The site on this yeast (Saccharomycetales) rhodanese domain-containing protein posed a problem of mixed chemistry. One loop offered a phenylalanine flanked by two aspartates, with an arginine nearby, while the C-terminal region offered isoleucine and aromatic rings. A binder had to cover these nonpolar groups without stripping water from charges and leaving them unpaired. All structures and outcomes here were computed rather than measured, with each effect judged from a predicted interface.

The target sequence: MPTVADIKYLEPTTLRNWLRQGCSATGSKFLVVDVRDFDYVGGHIKNGRNLPANTLTKELPKLAEDVLDKDYKDVVFHCALSQQRGPTAAMSFLRYLNKTETEIKGLTVWILRGGFTKWQELYGEDDSATEGYDKRIWEFQ

The starting nanobody: QLQLVESGGGLVQAGGSMRLSCAASRNIRKLLIGWHRQAPGKQRELVAKIIGDIIDYADSVKGRFTISRDNTKNTVYLQMNSLKVEDTAVYYCAARLLRPDNEYWGQGTQVTVSS

Residues were numbered sequentially along each chain, not by an antibody scheme. In the starting model, binder L32, H36, L46, K49, A94 and R96 surrounded target F38. Binder I51 and I54 lay against target I137, and CDR3 made salt bridges to target D37, D39, R85 and E121. Each mutant was compared with the baseline, the best design so far, initially this nanobody.

## Mutant 1: I54S/R96L

I54S/R96L was predicted to bind more weakly. In CDR3, R96 had formed salt bridges with target D37 and D39; leucine still touched target F38 and D39 but could pair with neither charge. In CDR2, serine gave up the contact between I54 and target I137. Either loss could have outweighed the new contacts elsewhere with target V41 and Q141.

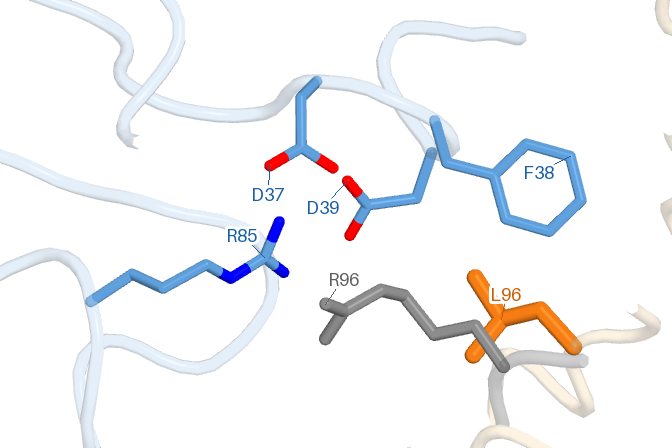
R96L is shown with target D37, F38, D39 and R85, the old side chain in gray, the new in orange and the target's residues in blue. These views use one predicted model apiece and draw its polar contacts as dashes; some don't hold up in repeat predictions, and the text doesn't count them.

## Mutant 2: I51R/L98N

With I51R/L98N, predicted binding was greatly reduced. I51 in CDR2 had rested against target I137, and L98 in CDR3 against target W138 and Q141. The mutant could not be placed reliably, so its contacts were unknown. Polar replacements probably suited these largely nonpolar surfaces poorly, though their separate costs were unresolved.

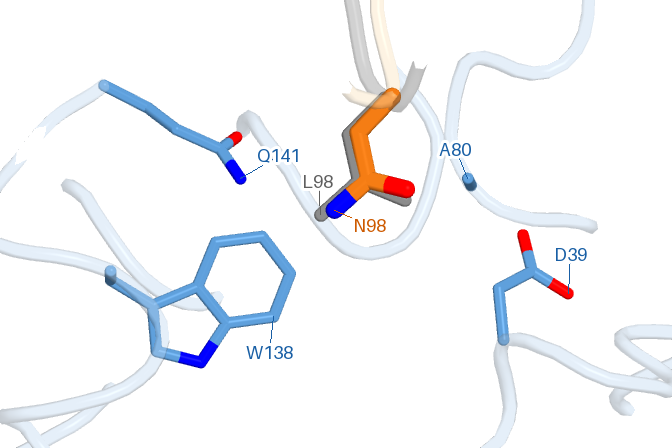
L98N appears with target D39, A80, W138 and Q141.

## Mutant 3: D101E

D101E left predicted binding essentially unchanged. Like aspartate, glutamate at this CDR3 position formed a salt bridge with target R85, touched target L81 and sat near the like charge of target D39. The extra methylene added some packing against R85 but apparently preserved the balance of attraction and repulsion. The substitution was not kept.

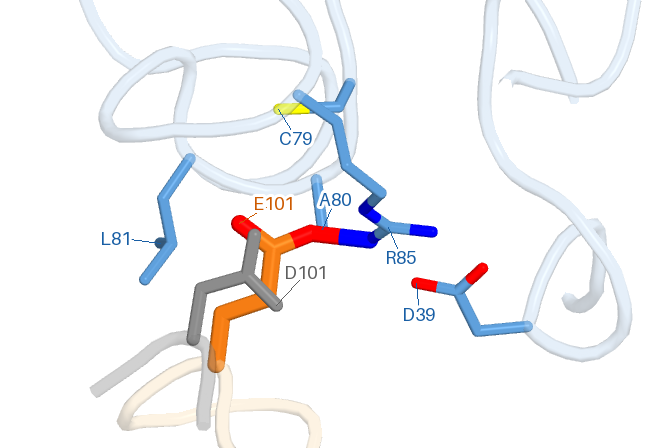
D101E is drawn with target D39, L81 and R85.

## Mutant 4: I51T

I51T came out behind in the prediction. Isoleucine had contacted target I137, whereas the threonine mutant had no dependable placement. Threonine retained the branched shape but was smaller and carried a hydroxyl, suggesting that this spot preferred nonpolar bulk.

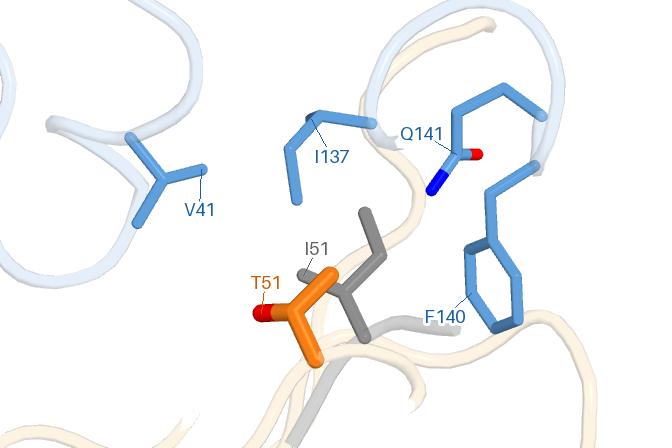
I51T is shown beside target V41, I137, F140 and Q141.

## Mutant 5: R96F/D101Y

R96F/D101Y came out about level in the prediction and was not adopted. Both positions lost their salt bridges. Binder F96 lay against target F38 and D39, while binder Y101 covered target A80 and L81 and hydrogen-bonded to target R85. Elsewhere, contacts with target V41 shifted, and some with target I137 and Q141 disappeared. Aromatic packing may have compensated for the ion pairs, whose attraction is partly offset by the cost of removing water.

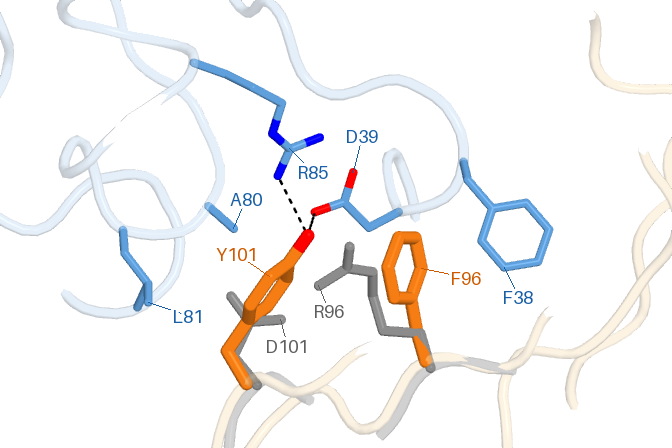
R96F/D101Y appears with target F38, D39, A80, L81 and R85, the old binder overlaid on the new pose.

## Mutant 6: I33M

I33M made no appreciable difference to predicted binding. Both side chains at this CDR1 position only grazed target F38, which probably left little to gain or lose. The baseline kept isoleucine.

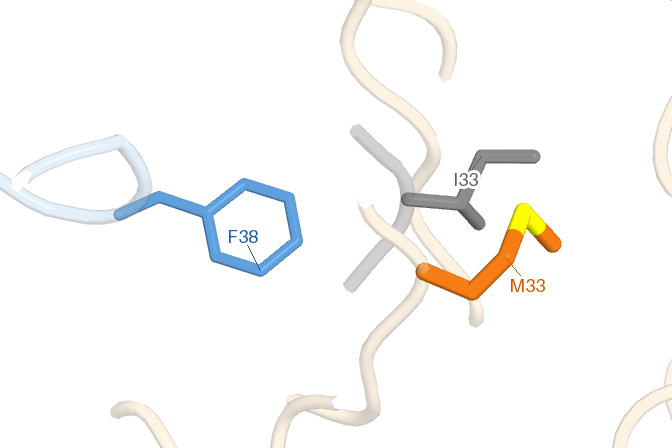
I33M is drawn with target F38.

## Mutant 7: R96L

On its own, R96L was predicted to impair binding. It removed the charge that had paired with target D37 and D39, and this time the binding geometry was uncertain. Leucine plausibly offered too little in exchange. Arginine was not indispensable, however, since phenylalanine had been tolerated alongside D101Y.

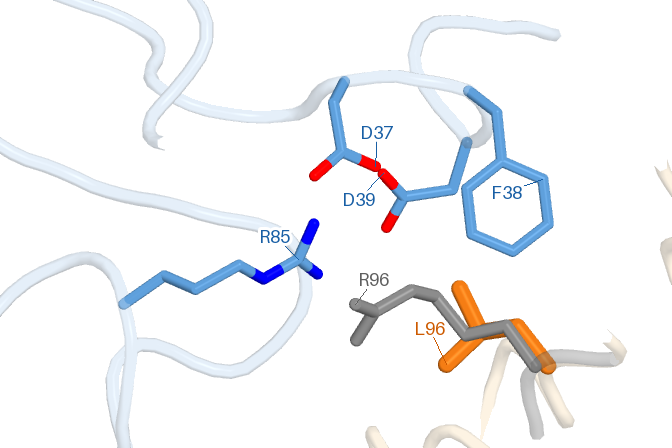
R96L is shown among target D37, F38, D39 and R85.

## Mutant 8: L32K/D101A

L32K/D101A fell far behind in the prediction. L32 in CDR1 had lain against target F38 and D39, and binder D101 had paired with target R85. No trustworthy arrangement emerged for the mutant. Burying lysine beside a ring and deleting a salt bridge were both possible costs.

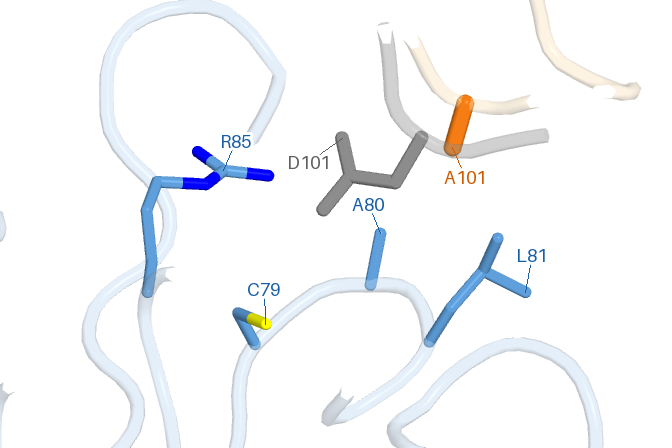
D101A appears with target C79, A80, L81 and R85, the mutant overlaid on the baseline pose.

## Mutant 9: G34R

G34R was predicted to bind much more weakly. This CDR1 glycine had made only marginal contact with target F38, and the mutant's position was uncertain, so lost contacts did not explain the result. One possibility was that glycine left room for the ring and a long, charged side chain obstructed it.

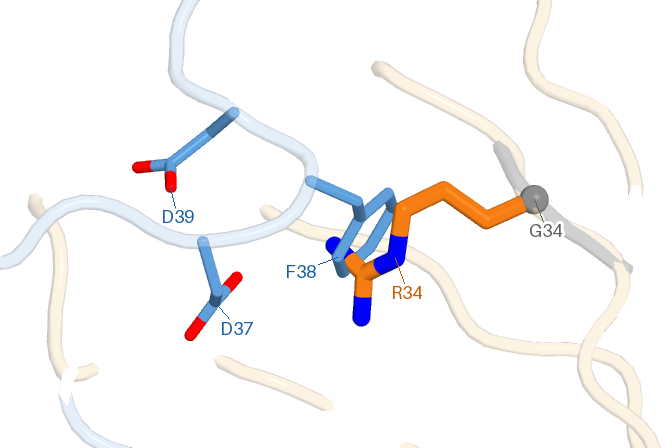
G34R is shown with target D37, F38 and D39, the mutant overlaid on the baseline pose.

## Mutant 10: L32I/D101R

Predicted binding was sharply reduced by L32I/D101R. The model gave no reliable new contacts. Arginine put a positive charge where aspartate had paired with target R85, inviting repulsion, while isoleucine's branch nearer the backbone could have altered the fit against target F38. Neither substitution could be blamed individually.

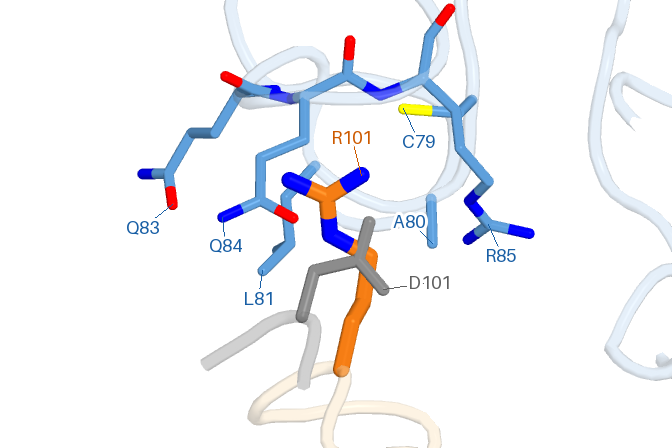
D101R is drawn with target L81, Q83, Q84 and R85.

## Mutant 11: L32E

L32E was predicted to impair binding severely. Leucine had covered target F38 and D39, and the mutant found no convincing fit. A carboxylate there would probably lose hydration beside the ring and repel the aspartate. Here, changing binder position 32 was enough by itself to cause a large predicted loss.

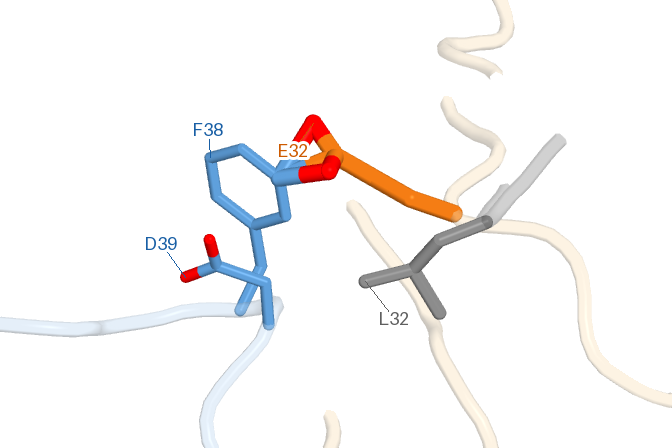
L32E appears beside target F38 and D39.

## Mutant 12: I51V/L98S

I51V/L98S was predicted to bind more weakly. Valine shortened the side chain that had met target I137, and serine removed most of the one that had met target W138 and Q141. Reduced nonpolar coverage was a reasonable inference, although the modelled complex was too uncertain to confirm it.

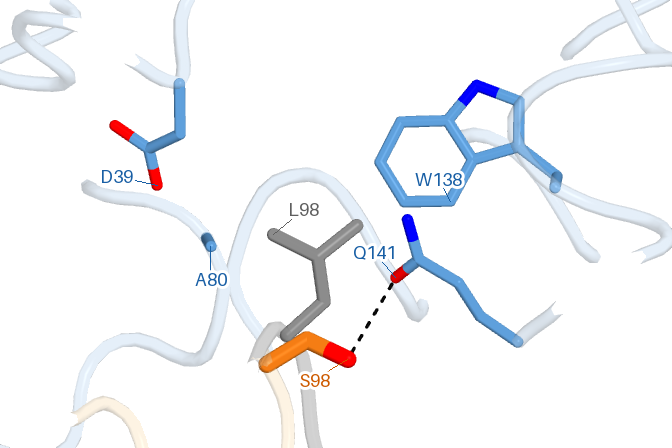
L98S is shown with target D39, A80, W138 and Q141.

## Mutant 13: G52A

After G52A, predicted binding was about the same. In CDR2, glycine had scarcely reached target F140, whereas alanine packed against it. One added methyl group apparently buried too little surface to matter, and the starting nanobody remained the baseline.

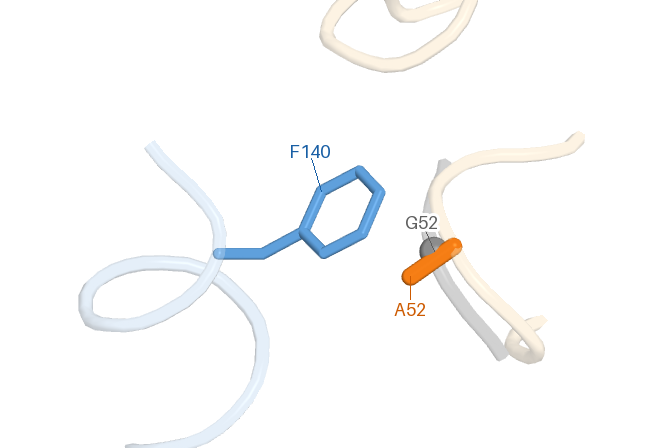
G52A is drawn beside target F140.

## Mutant 14: K30L/I51V

K30L/I51V came out far behind in the prediction. K30 in CDR1 had made a backbone hydrogen bond to target Q141, and binder I51 had touched target I137. The mutant could not be positioned with confidence. Leucine could in principle keep a backbone bond, so the old contacts did not explain the size of the loss, and neither substitution was tested alone.

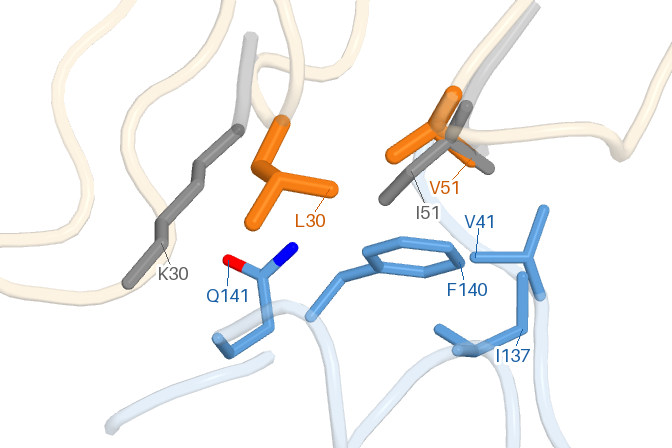
K30L/I51V appears with target V41, I137, F140 and Q141, the mutant overlaid on the baseline pose.

## Mutant 15: P100D

P100D was predicted to improve binding and entered the baseline. Proline and aspartate at this CDR3 position both merely brushed target L81, but their neighbors changed. Binder R99 gained contact with target Q141, while binder D101 gained a hydrogen bond to the backbone of target Q84 and no longer sat close to target D39. Removing proline's constraint may have let the loop settle with less charge repulsion.

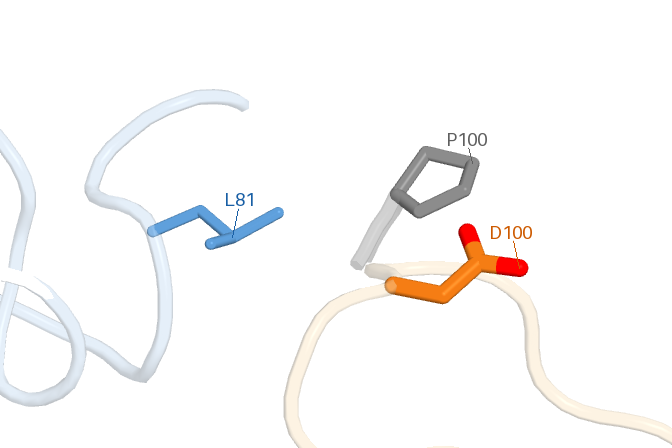
P100D is shown with target L81.

## Mutant 16: G52L/D101P

Added to the P100D baseline, G52L/D101P was predicted to bind more tightly, and both substitutions were kept. Where glycine had hardly met target F140, binder L52 lay against target R136 and I137. Binder P101 contacted target L81, giving up aspartate's bonds to target Q84 and R85. Binder R96 also lost its salt bridge to target D37 and its contact with target F38. Added nonpolar packing, perhaps with a stiffer CDR3, may have outweighed these losses, but the credit belonged to the pair.

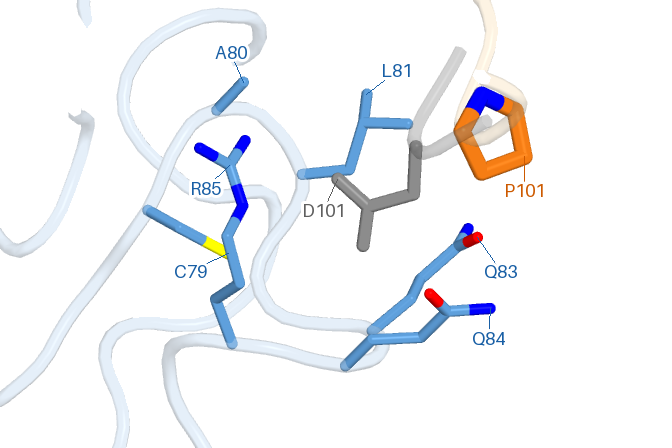
D101P is drawn with target L81, Q83, Q84 and R85.

## The resulting design

The best design was G52L/P100D/D101P. It came out far ahead of the starting nanobody in the prediction, with moderate confidence in its modelled interface.

Its sequence: QLQLVESGGGLVQAGGSMRLSCAASRNIRKLLIGWHRQAPGKQRELVAKIILDIIDYADSVKGRFTISRDNTKNTVYLQMNSLKVEDTAVYYCAARLLRDPNEYWGQGTQVTVSS

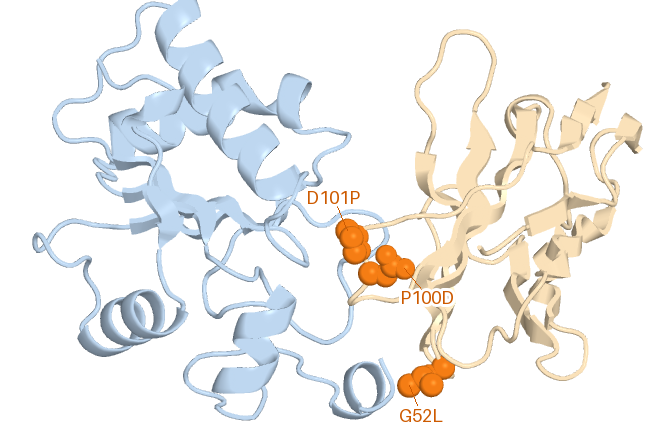
The whole final complex is shown with the target in pale blue, the binder in pale orange and side chains differing from the start as orange spheres.

## What this target wanted

The predictions favored a largely nonpolar seat for target F38, built from binder L32, H36, K49 and A94, with glycine retained at 34. They also favored aliphatic cover for the target's C-terminal region: binder I51, L52 and I54 against target I137, and binder L98 against target W138 and Q141.

Complementary charges accompanied this packing in the final model, with binder D53, R96 and R99 pairing with target R136, D39 and E121, respectively. In CDR3, aspartate was preferred to proline at 100. Position 101 did not always need a charge, since tyrosine and proline each lay against target L81 in double mutants that held level or advanced in the prediction.

The binder substitutions to avoid, according to the predictions, were above all glutamate at 32 and arginine at 34, followed by threonine at 51 and leucine at 96. Polar residues at 98, leucine at 30, and alanine or arginine at 101 also looked unfavorable, though that evidence came only from double mutants.